Designing a minibinder for an AraC effector-binding domain

How can a small helical protein grip a surface that mixes greasy side chains with charges of both signs? Burying nonpolar groups pays, but polar groups stripped of water need new partners. This site, made mostly of loops, belongs to an AraC effector-binding domain-containing protein from Paenibacillus dendritiformis.

Target sequence: MEGSIVTKGEFKIVGMGWTGPFSAAPAIPSLWQEFAERVNEIEYRIHPFQFVAASHDRPTDFTYYIGVEVSDWGQLPDGMIGLTIPTQRYARFTCTGPMAQVSDFYVRCFDWIRQEGYEKNNAVLGLESYDQRYHPAIDDPDRETNEFEIYIPLQS

Starting binder, 91 residues: GSSFPLSALDLAILLSDIRERIHEVTGDPEDEEEFAEIGRMLAEAYEDPDLLEDVRRAFEDFISGFDEDDREFFRERFERILEVLEEFRRR

This is the structural model for those sequences.
Amino acid sequence: MEGSIVTKGEFKIVGMGWTGPFSAAPAIPSLWQEFAERVNEIEYRIHPFQFVAASHDRPTDFTYYIGVEVSDWGQLPDGMIGLTIPTQRYARFTCTGPMAQVSDFYVRCFDWIRQEGYEKNNAVLGLESYDQRYHPAIDDPDRETNEFEIYIPLQS
Amino acid sequence: GSSFPLSALDLAILLSDIRERIHEVTGDPEDEEEFAEIGRMLAEAYEDPDLLEDVRRAFEDFISGFDEDDREFFRERFERILEVLEEFRRR
């Protein structure tokens, strides 16, 4: 696994958020399904293929957002929120294969960061970027051709 | 097949419908990889509309090996995908 260092400028998303203990993570697929059914309610979506997941892990729980990039929040649909993701430096990784490998992808991403002398910024949201290659609620998770990006935020 | 009209389907569903039918009809990883390449070409053509004719040609060449019912299924969804992309460009 090899990463690249990128800075993503500030951007806006409209989407759905969820907070819960790690044991409740099996609720995340239902959140993706609900969001997939309602994404067309979002007025100013600018990347027709892309979905963004954003997460923040804490010792006992985590927050998970699913959304799409927008040029403006507009009128938020019921049950959706607007977020601004700040300018941030990330290690970016392209991950290819079945979704059963996602935990292994993350282990390899963290190993690369450590080996290259970087440090993860635990105070900032990590990102996953999905597009025409794979949608978490819609596409078969077992395909060898599934592909997405992981963005791990870095300390300055 | 979706039970909703094509005009109500999101891009991700349209793409997935095509992938699923390819898998059901052929089960051939080589066909699945070929459509994945067409998907990458679609994403490029969204950014550069001059590439649209190349994508259409690649798509028609790909589906030419399927029977008439499958080809119609694929074309309906592909044309709807192109319509949605054009709607985004106008934003």
């Amino acid at each position: 696994m090899e990463g690249s260092i990128v800075t993503k400028g500030e951007f806006k998303i409209v989407g759905m958020g969820w907070t819960g203990p790690f044991s409740a993570a099996p609720a995340i697929p239902s959140l993706w399904q609900e969001f997939a059914e309602r994404v067309n309610e979002i007025e100013y979506r600018i990347h027709p293929f892309q979905f963004v997941a954003a997460s923040h892990d804490r010792p006992t729980d985590f927050t998970y957002y699913i959304g799409v990039e927008v040029s403006d929040w507009g009128q938020l649909p019921d049950g959706m929120i607007g977020l601004t993701i700040p300018t941030q430096r990330y290690a970016r990784f392209t991950c290819t294969g079945p979704m059963a490998q996602v935990s292994d992808f993350y282990v390899r991403c963290f190993d690369w960061i450590r080996q290259e002398g970087y440090e993860k910024n635990n105070a900032v949201l990590g990102l996953e970027s999905y597009d025409q290659r794979y949608h978490p609620a819609i596409d078969d998770p077992d395909r060898e051709t599934n592909e997405f990006e992981i963005y791990i935020p870095l300390q300055s | 097949g979706s039970s909703f009209p094509l005009s109500a389907l999101d891009l991700a569903i349209l793409l997935s419908d095509i992938r699923e039918r390819i898998h059901e009809v052929t089960g051939d990883p080589e066909d699945e990889e070929e459509f994945a390449e067409i998907g990458r070409m679609l994403a490029e053509a969204y950014e550069d509309p001059d590439l649209l004719e190349d994508v259409r040609r690649a798509f028609e060449d790909f589906i030419s090996g399927f029977d008439e019912d499958d080809r119609e299924f694929f074309r309906e969804r592909f044309e709807r995908i192109l319509e949605v992309l054009e709607e985004f460009r106008r934003r």

All structures and outcomes here come from computation, and none from experiment. Each mutant is made from and compared with the parent, the best design so far. Mutations always refer to the binder.

1. What happens when p.Leu11Met/p.Leu85Trp replaces leucines in helices 1 and 4? Prediction: computed binding goes down sharply. Both leucines pack against the target's Pro48 and Phe49 in the parent, whereas the mutant cannot be placed reliably. Flexible methionine or bulky tryptophan may spoil the fit, but the pair does not reveal which. The parent stays.

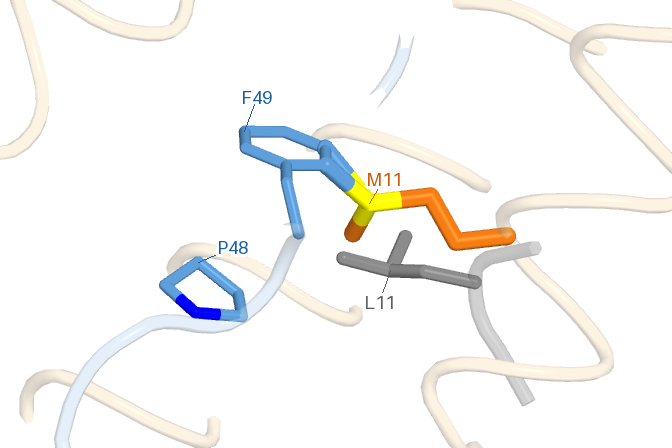
p.Leu11Met beside target Pro48 and Phe49, with the old side chain gray, the new one orange and target residues blue. Here and below, any dashes link polar atoms that lie close in one sampled model; the text goes by what most predictions agree on, which may be fewer bonds.

2. How does p.Glu20Val, in helix 1, fare? Prediction: much lower predicted affinity, so the parent is kept. Binder Glu20 only grazes target Arg143, and valine makes no lasting contact. Binder Ser16 also loses its hydrogen bond to target Asp139. These changes seem small for such a drop; lost charge attraction and valine's poor suitability for helices may contribute.

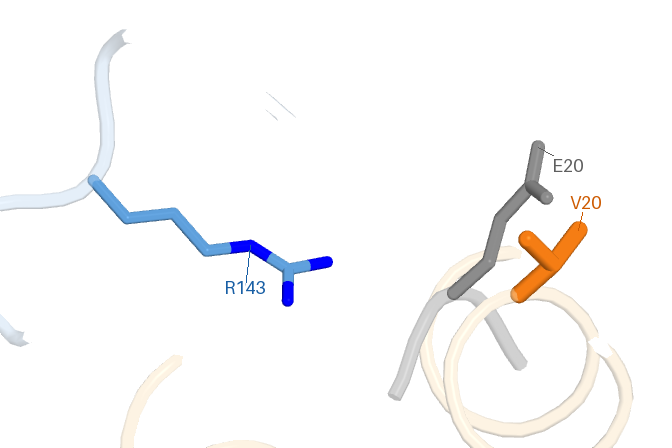
p.Glu20Val near target Arg143.

3. What follows from p.Asp10Ala/p.Ser16Gly, both in helix 1? Prediction: predicted binding is greatly reduced. In the parent, Asp10 packs against target Val39 and forms a salt bridge with Arg45, while Ser16 hydrogen-bonds to target Asp139 and the Ile138 backbone. The mutant has no dependable pose. Both polar side chains are gone and glycine may loosen the helix, but the effects cannot be separated. Neither mutation is kept.

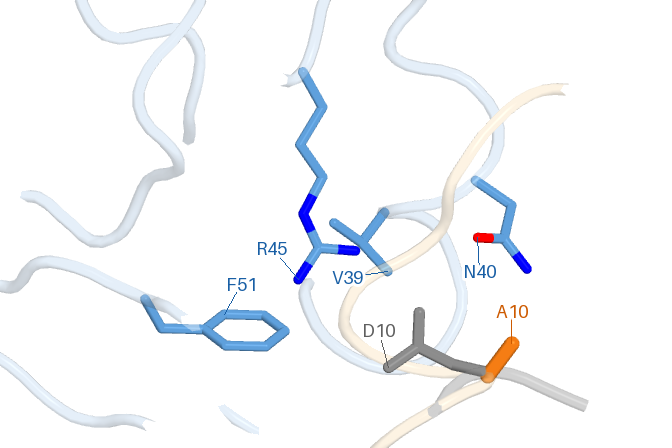
p.Asp10Ala, with the mutant laid onto the parent's pose, near target Val39, Asn40, Arg45 and Phe51.

4. What does p.Ala43Gly do in helix 2? Prediction: predicted affinity decreases, and the parent stands. Binder Ala43 rests against target Phe49, whereas glycine only brushes Phe49 and Gln132. Binder Leu9 and Ala12 gain packing on target Ile138 and binder Gly39 gains a backbone hydrogen bond to target Gln132, but the Asp10 salt bridge disappears. The methyl group probably both covers the ring and steadies the helix.

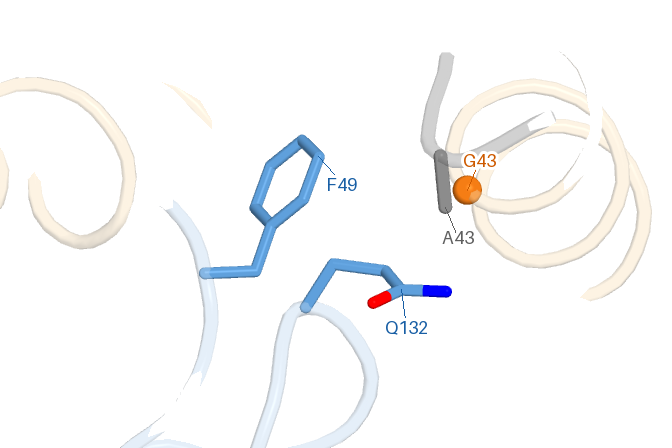
p.Ala43Gly beside target Phe49 and Gln132.

5. What about p.Ala36Phe, also in helix 2? Prediction: computed binding goes up. The alanine has no stable contact, but phenylalanine packs against target Arg133 and Thr145, and its backbone hydrogen-bonds to target Gln132. Binder Ser7 also gains a hydrogen bond to target Asn40. A ring lying against the nonpolar parts of polar side chains plausibly outweighs the losses, which include the Asp10 salt bridge and binder Arg19's bond to the target Gln132 backbone. This mutant becomes the parent.

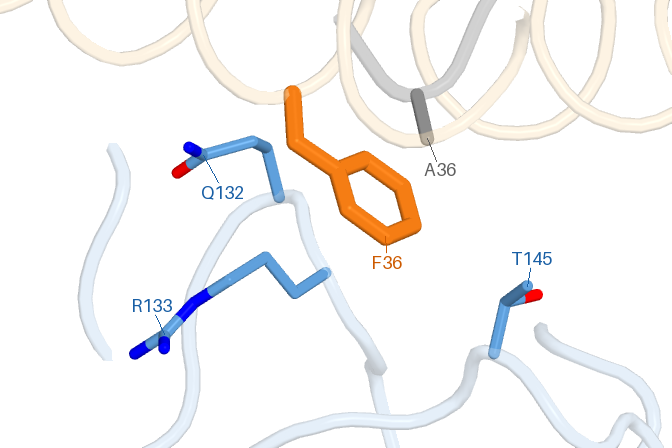
p.Ala36Phe among target Gln132, Arg133 and Thr145.

6. How does p.Phe4Glu/p.Glu33Phe, in the opening loop and helix 2, compare? Prediction: predicted affinity is higher. Binder position 4 makes no lasting contact before or after. Position 33, previously unengaged, now packs against target Thr96 and Thr145, whose methyl groups suit an aromatic neighbor. That makes Phe33 the likelier cause, although neither mutation is tested alone. Both pass into the new parent.

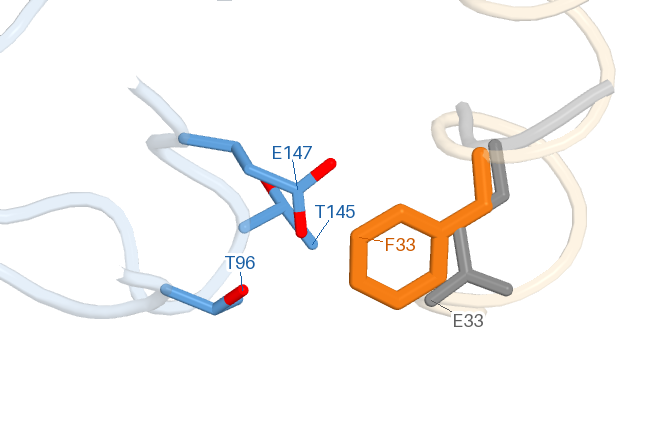
p.Glu33Phe near target Thr96, Thr145 and Glu147.

7. What results from p.Arg19Pro/p.Phe33Glu, in helices 1 and 2? Prediction: a large decrease in predicted affinity, leaving the parent in place. Binder Arg19 forms a salt bridge with target Asp139, packs against the like-charged Arg143, and hydrogen-bonds to Thr145, Asn146 and the Arg133 backbone. Proline keeps none of this and tends to break helices. Binder Glu33 scarcely reaches target Thr145, giving up the ring's packing, and the pose shifts. Either mutation could be costly.

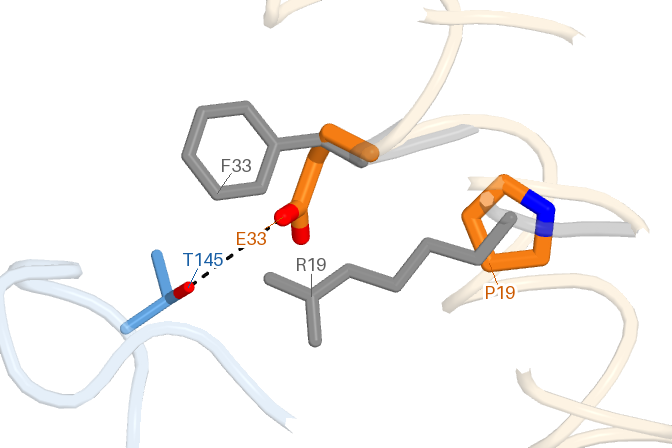
p.Arg19Pro/p.Phe33Glu near target Thr145, with the parent laid onto the mutant's pose.

8. What is the effect of p.Arg19Tyr alone? Prediction: computed binding goes down steeply. Tyrosine still packs against target Arg143 and hydrogen-bonds to Thr145, but loses the links to Asp139, Asn146 and the Arg133 backbone. The salt bridge from binder Glu20 to target Arg143 goes too. A rigid, neutral ring seems a poor partner for a carboxylate and backbone oxygen, so Arg19 stays.

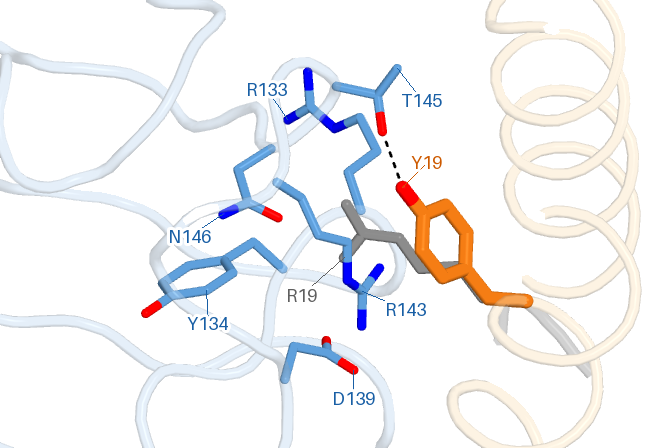
p.Arg19Tyr among target Arg133, Tyr134, Asp139, Arg143, Thr145 and Asn146.

9. Where does p.Ser7Gln/p.Gly39His, in the opening loop and helix 2, lead? Prediction: predicted affinity is far lower, and both mutations are dropped. Binder Ser7 hydrogen-bonds to target Asn40, which glutamine hardly touches. Binder Gly39 only skims target Phe49 and Gln132, while histidine packs against both and hydrogen-bonds to Gln132. Added contacts thus guarantee nothing: histidine may crowd the interface, or the lost serine bond may dominate.

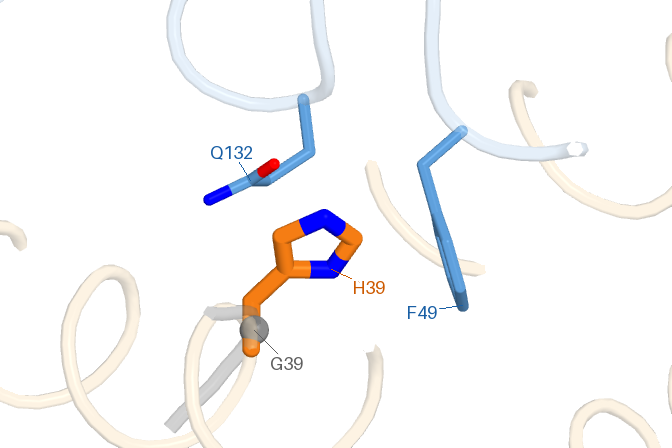
p.Gly39His beside target Phe49 and Gln132.

10. What does p.Arg19Lys bring to helix 1? Prediction: predicted binding is essentially unchanged, so the parent remains. Lysine keeps the salt bridge to target Asp139 and hydrogen-bonds to the Gln132 and Arg133 backbones. Arginine's contacts with target Arg143, Thr145 and Asn146 vanish, as does binder Glu32's salt bridge to Arg143. Set beside tyrosine and proline, this suggests that a long, flexible cation is what position 19 needs.

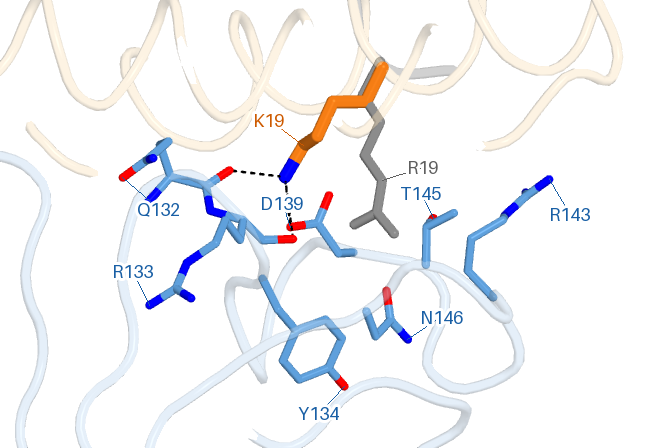
p.Arg19Lys among target Gln132, Arg133, Tyr134, Asp139, Arg143, Thr145 and Asn146.

11. How does p.Ala8Glu/p.Leu85Trp, in helices 1 and 4, perform? Prediction: computed binding holds about level, and neither mutation is adopted. Binder Ala8 offers a backbone hydrogen bond to target Asn40; glutamate instead forms a salt bridge with Arg45 and packs against Val39, Pro48 and Phe51. Binder Trp85 retains target Phe49 but loses Pro48, so gains and losses may cancel. Tolerance of tryptophan here casts suspicion on Met11 in the first mutant, though the parent and accompanying mutation differ.

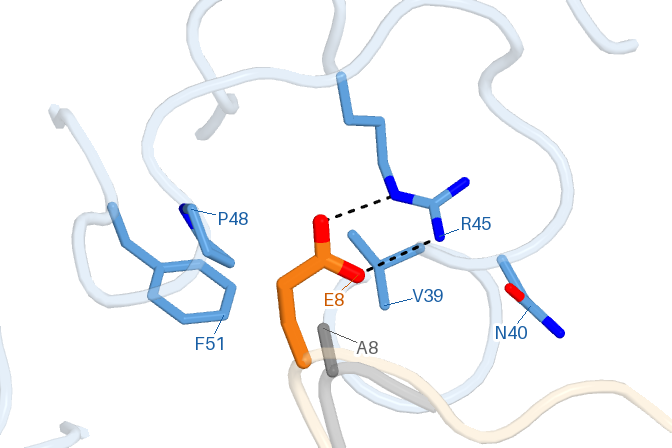
p.Ala8Glu near target Val39, Asn40, Arg45, Pro48 and Phe51.

12. What comes of p.Glu32Tyr/p.Phe88Tyr, in helices 2 and 4? Prediction: predicted binding is reduced, and the parent is retained. Binder Tyr32 still packs against target Thr145 but lacks glutamate's hydrogen bond to it and salt bridge to Arg143. Binder Arg19 loses its bonds to target Thr145 and Asn146. Binder Tyr88 preserves packing on target Arg45 and Pro48 and adds a hydrogen bond to Arg45. Position 32 looks the likelier source of the decline, without being isolated.

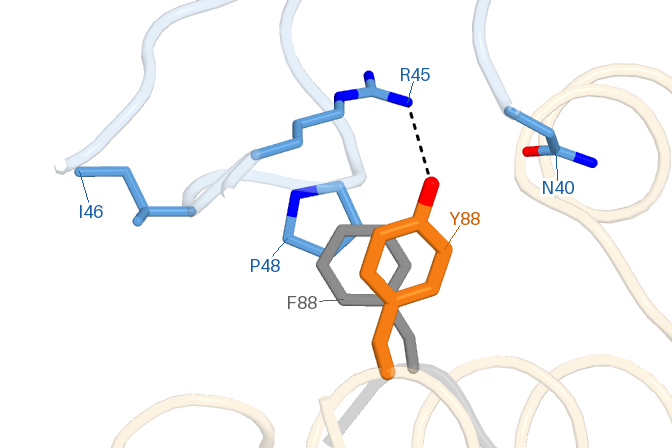
p.Phe88Tyr near target Asn40, Arg45, Ile46 and Pro48.

13. And p.Glu32Lys/p.Glu47Asn, both in helix 2? Prediction: predicted affinity decreases greatly, so the parent carries on. Binder Lys32 keeps packing on target Thr145 but pairs with Glu147 instead of Arg143. Binder Asn47 hydrogen-bonds to the target Ile46 backbone, where glutamate made only glancing contact. Binder Arg19 and Pro29 lose contacts with target Thr145. Charge reversal near target Arg143 may unsettle this region, though Asn47 could share responsibility.

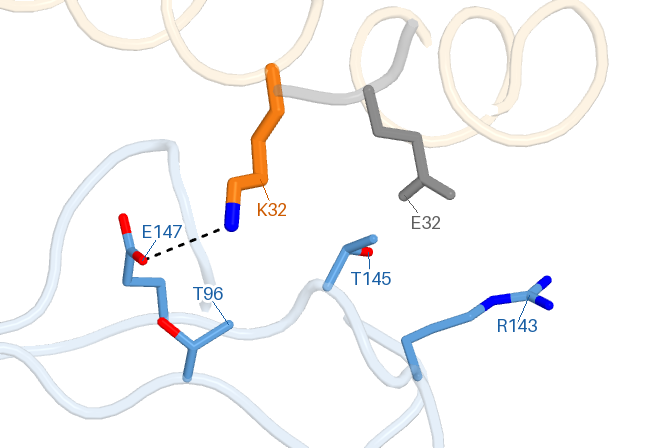
p.Glu32Lys near target Thr96, Arg143, Thr145 and Glu147.

14. What happens with p.Ala8Trp/p.Leu9Tyr, in helix 1? Prediction: predicted affinity stays much the same, and so the parent is kept. Binder Trp8 trades alanine's backbone hydrogen bond for packing against target Val39, Val68 and Arg45 through Pro48. Binder Tyr9 keeps leucine's contact with target Ile138, adds Ala36 and Glu37, and hydrogen-bonds to Gln33. There is apparently room for large rings, but the contacts do not explain why nothing is gained.

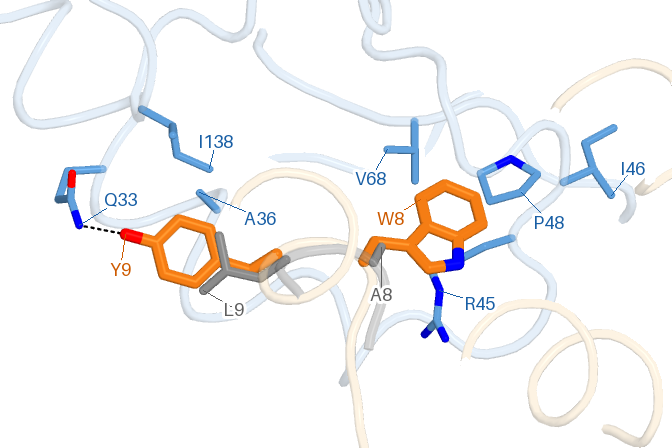
p.Ala8Trp/p.Leu9Tyr near target Gln33, Ala36, Arg45, Ile46, Pro48, Val68 and Ile138.

15. How does p.His23Tyr/p.Leu42Ile, in helices 1 and 2, compare? Prediction: there is no clear change in computed binding, and the parent stays. Binder position 23 packs against target Arg143 with either ring, and position 42 against target Phe49 with either isomer. Similar side chains appear to do the same jobs.

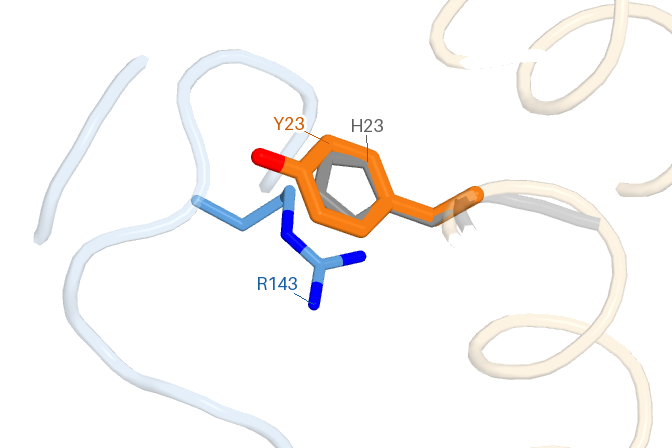
p.His23Tyr beside target Arg143.

The best design overall is mutant 6, carrying p.Phe4Glu/p.Glu33Phe/p.Ala36Phe. Its modelled interface is confident, and its predicted affinity is far higher than the starting binder's.

Final sequence: GSSEPLSALDLAILLSDIRERIHEVTGDPEDEFEFFEIGRMLAEAYEDPDLLEDVRRAFEDFISGFDEDDREFFRERFERILEVLEEFRRR

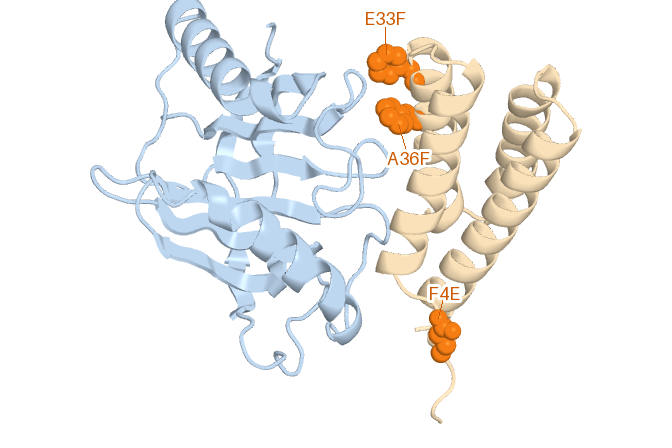
The final complex, with the target pale blue, the binder pale orange and side chains that differ from the start as orange spheres.

What does this target want? The predictions favor nonpolar cover for its Pro48 and Phe49, supplied by binder Leu11, Leu15, Leu42, Ala43, Tyr46, Leu85 and Phe88. They favor phenylalanine at binder position 36, against target Arg133 and Thr145, and probably at 33, against Thr96 and Thr145. Position 19 needs arginine or lysine to meet target Asp139, which binder Ser16 also hydrogen-bonds. Glutamate is favored near target Arg143 at binder position 20 and, less certainly, 32.

The predictions argue against tyrosine at binder position 19, valine at 20 and glycine at 43. Judged only from paired mutations, they also caution against methionine at 11, glycine at 16, proline at 19, lysine at 32 and enlarging Ser7 and Gly39 together. Extra bulk at 8 and 9 is tolerated but brings no predicted gain.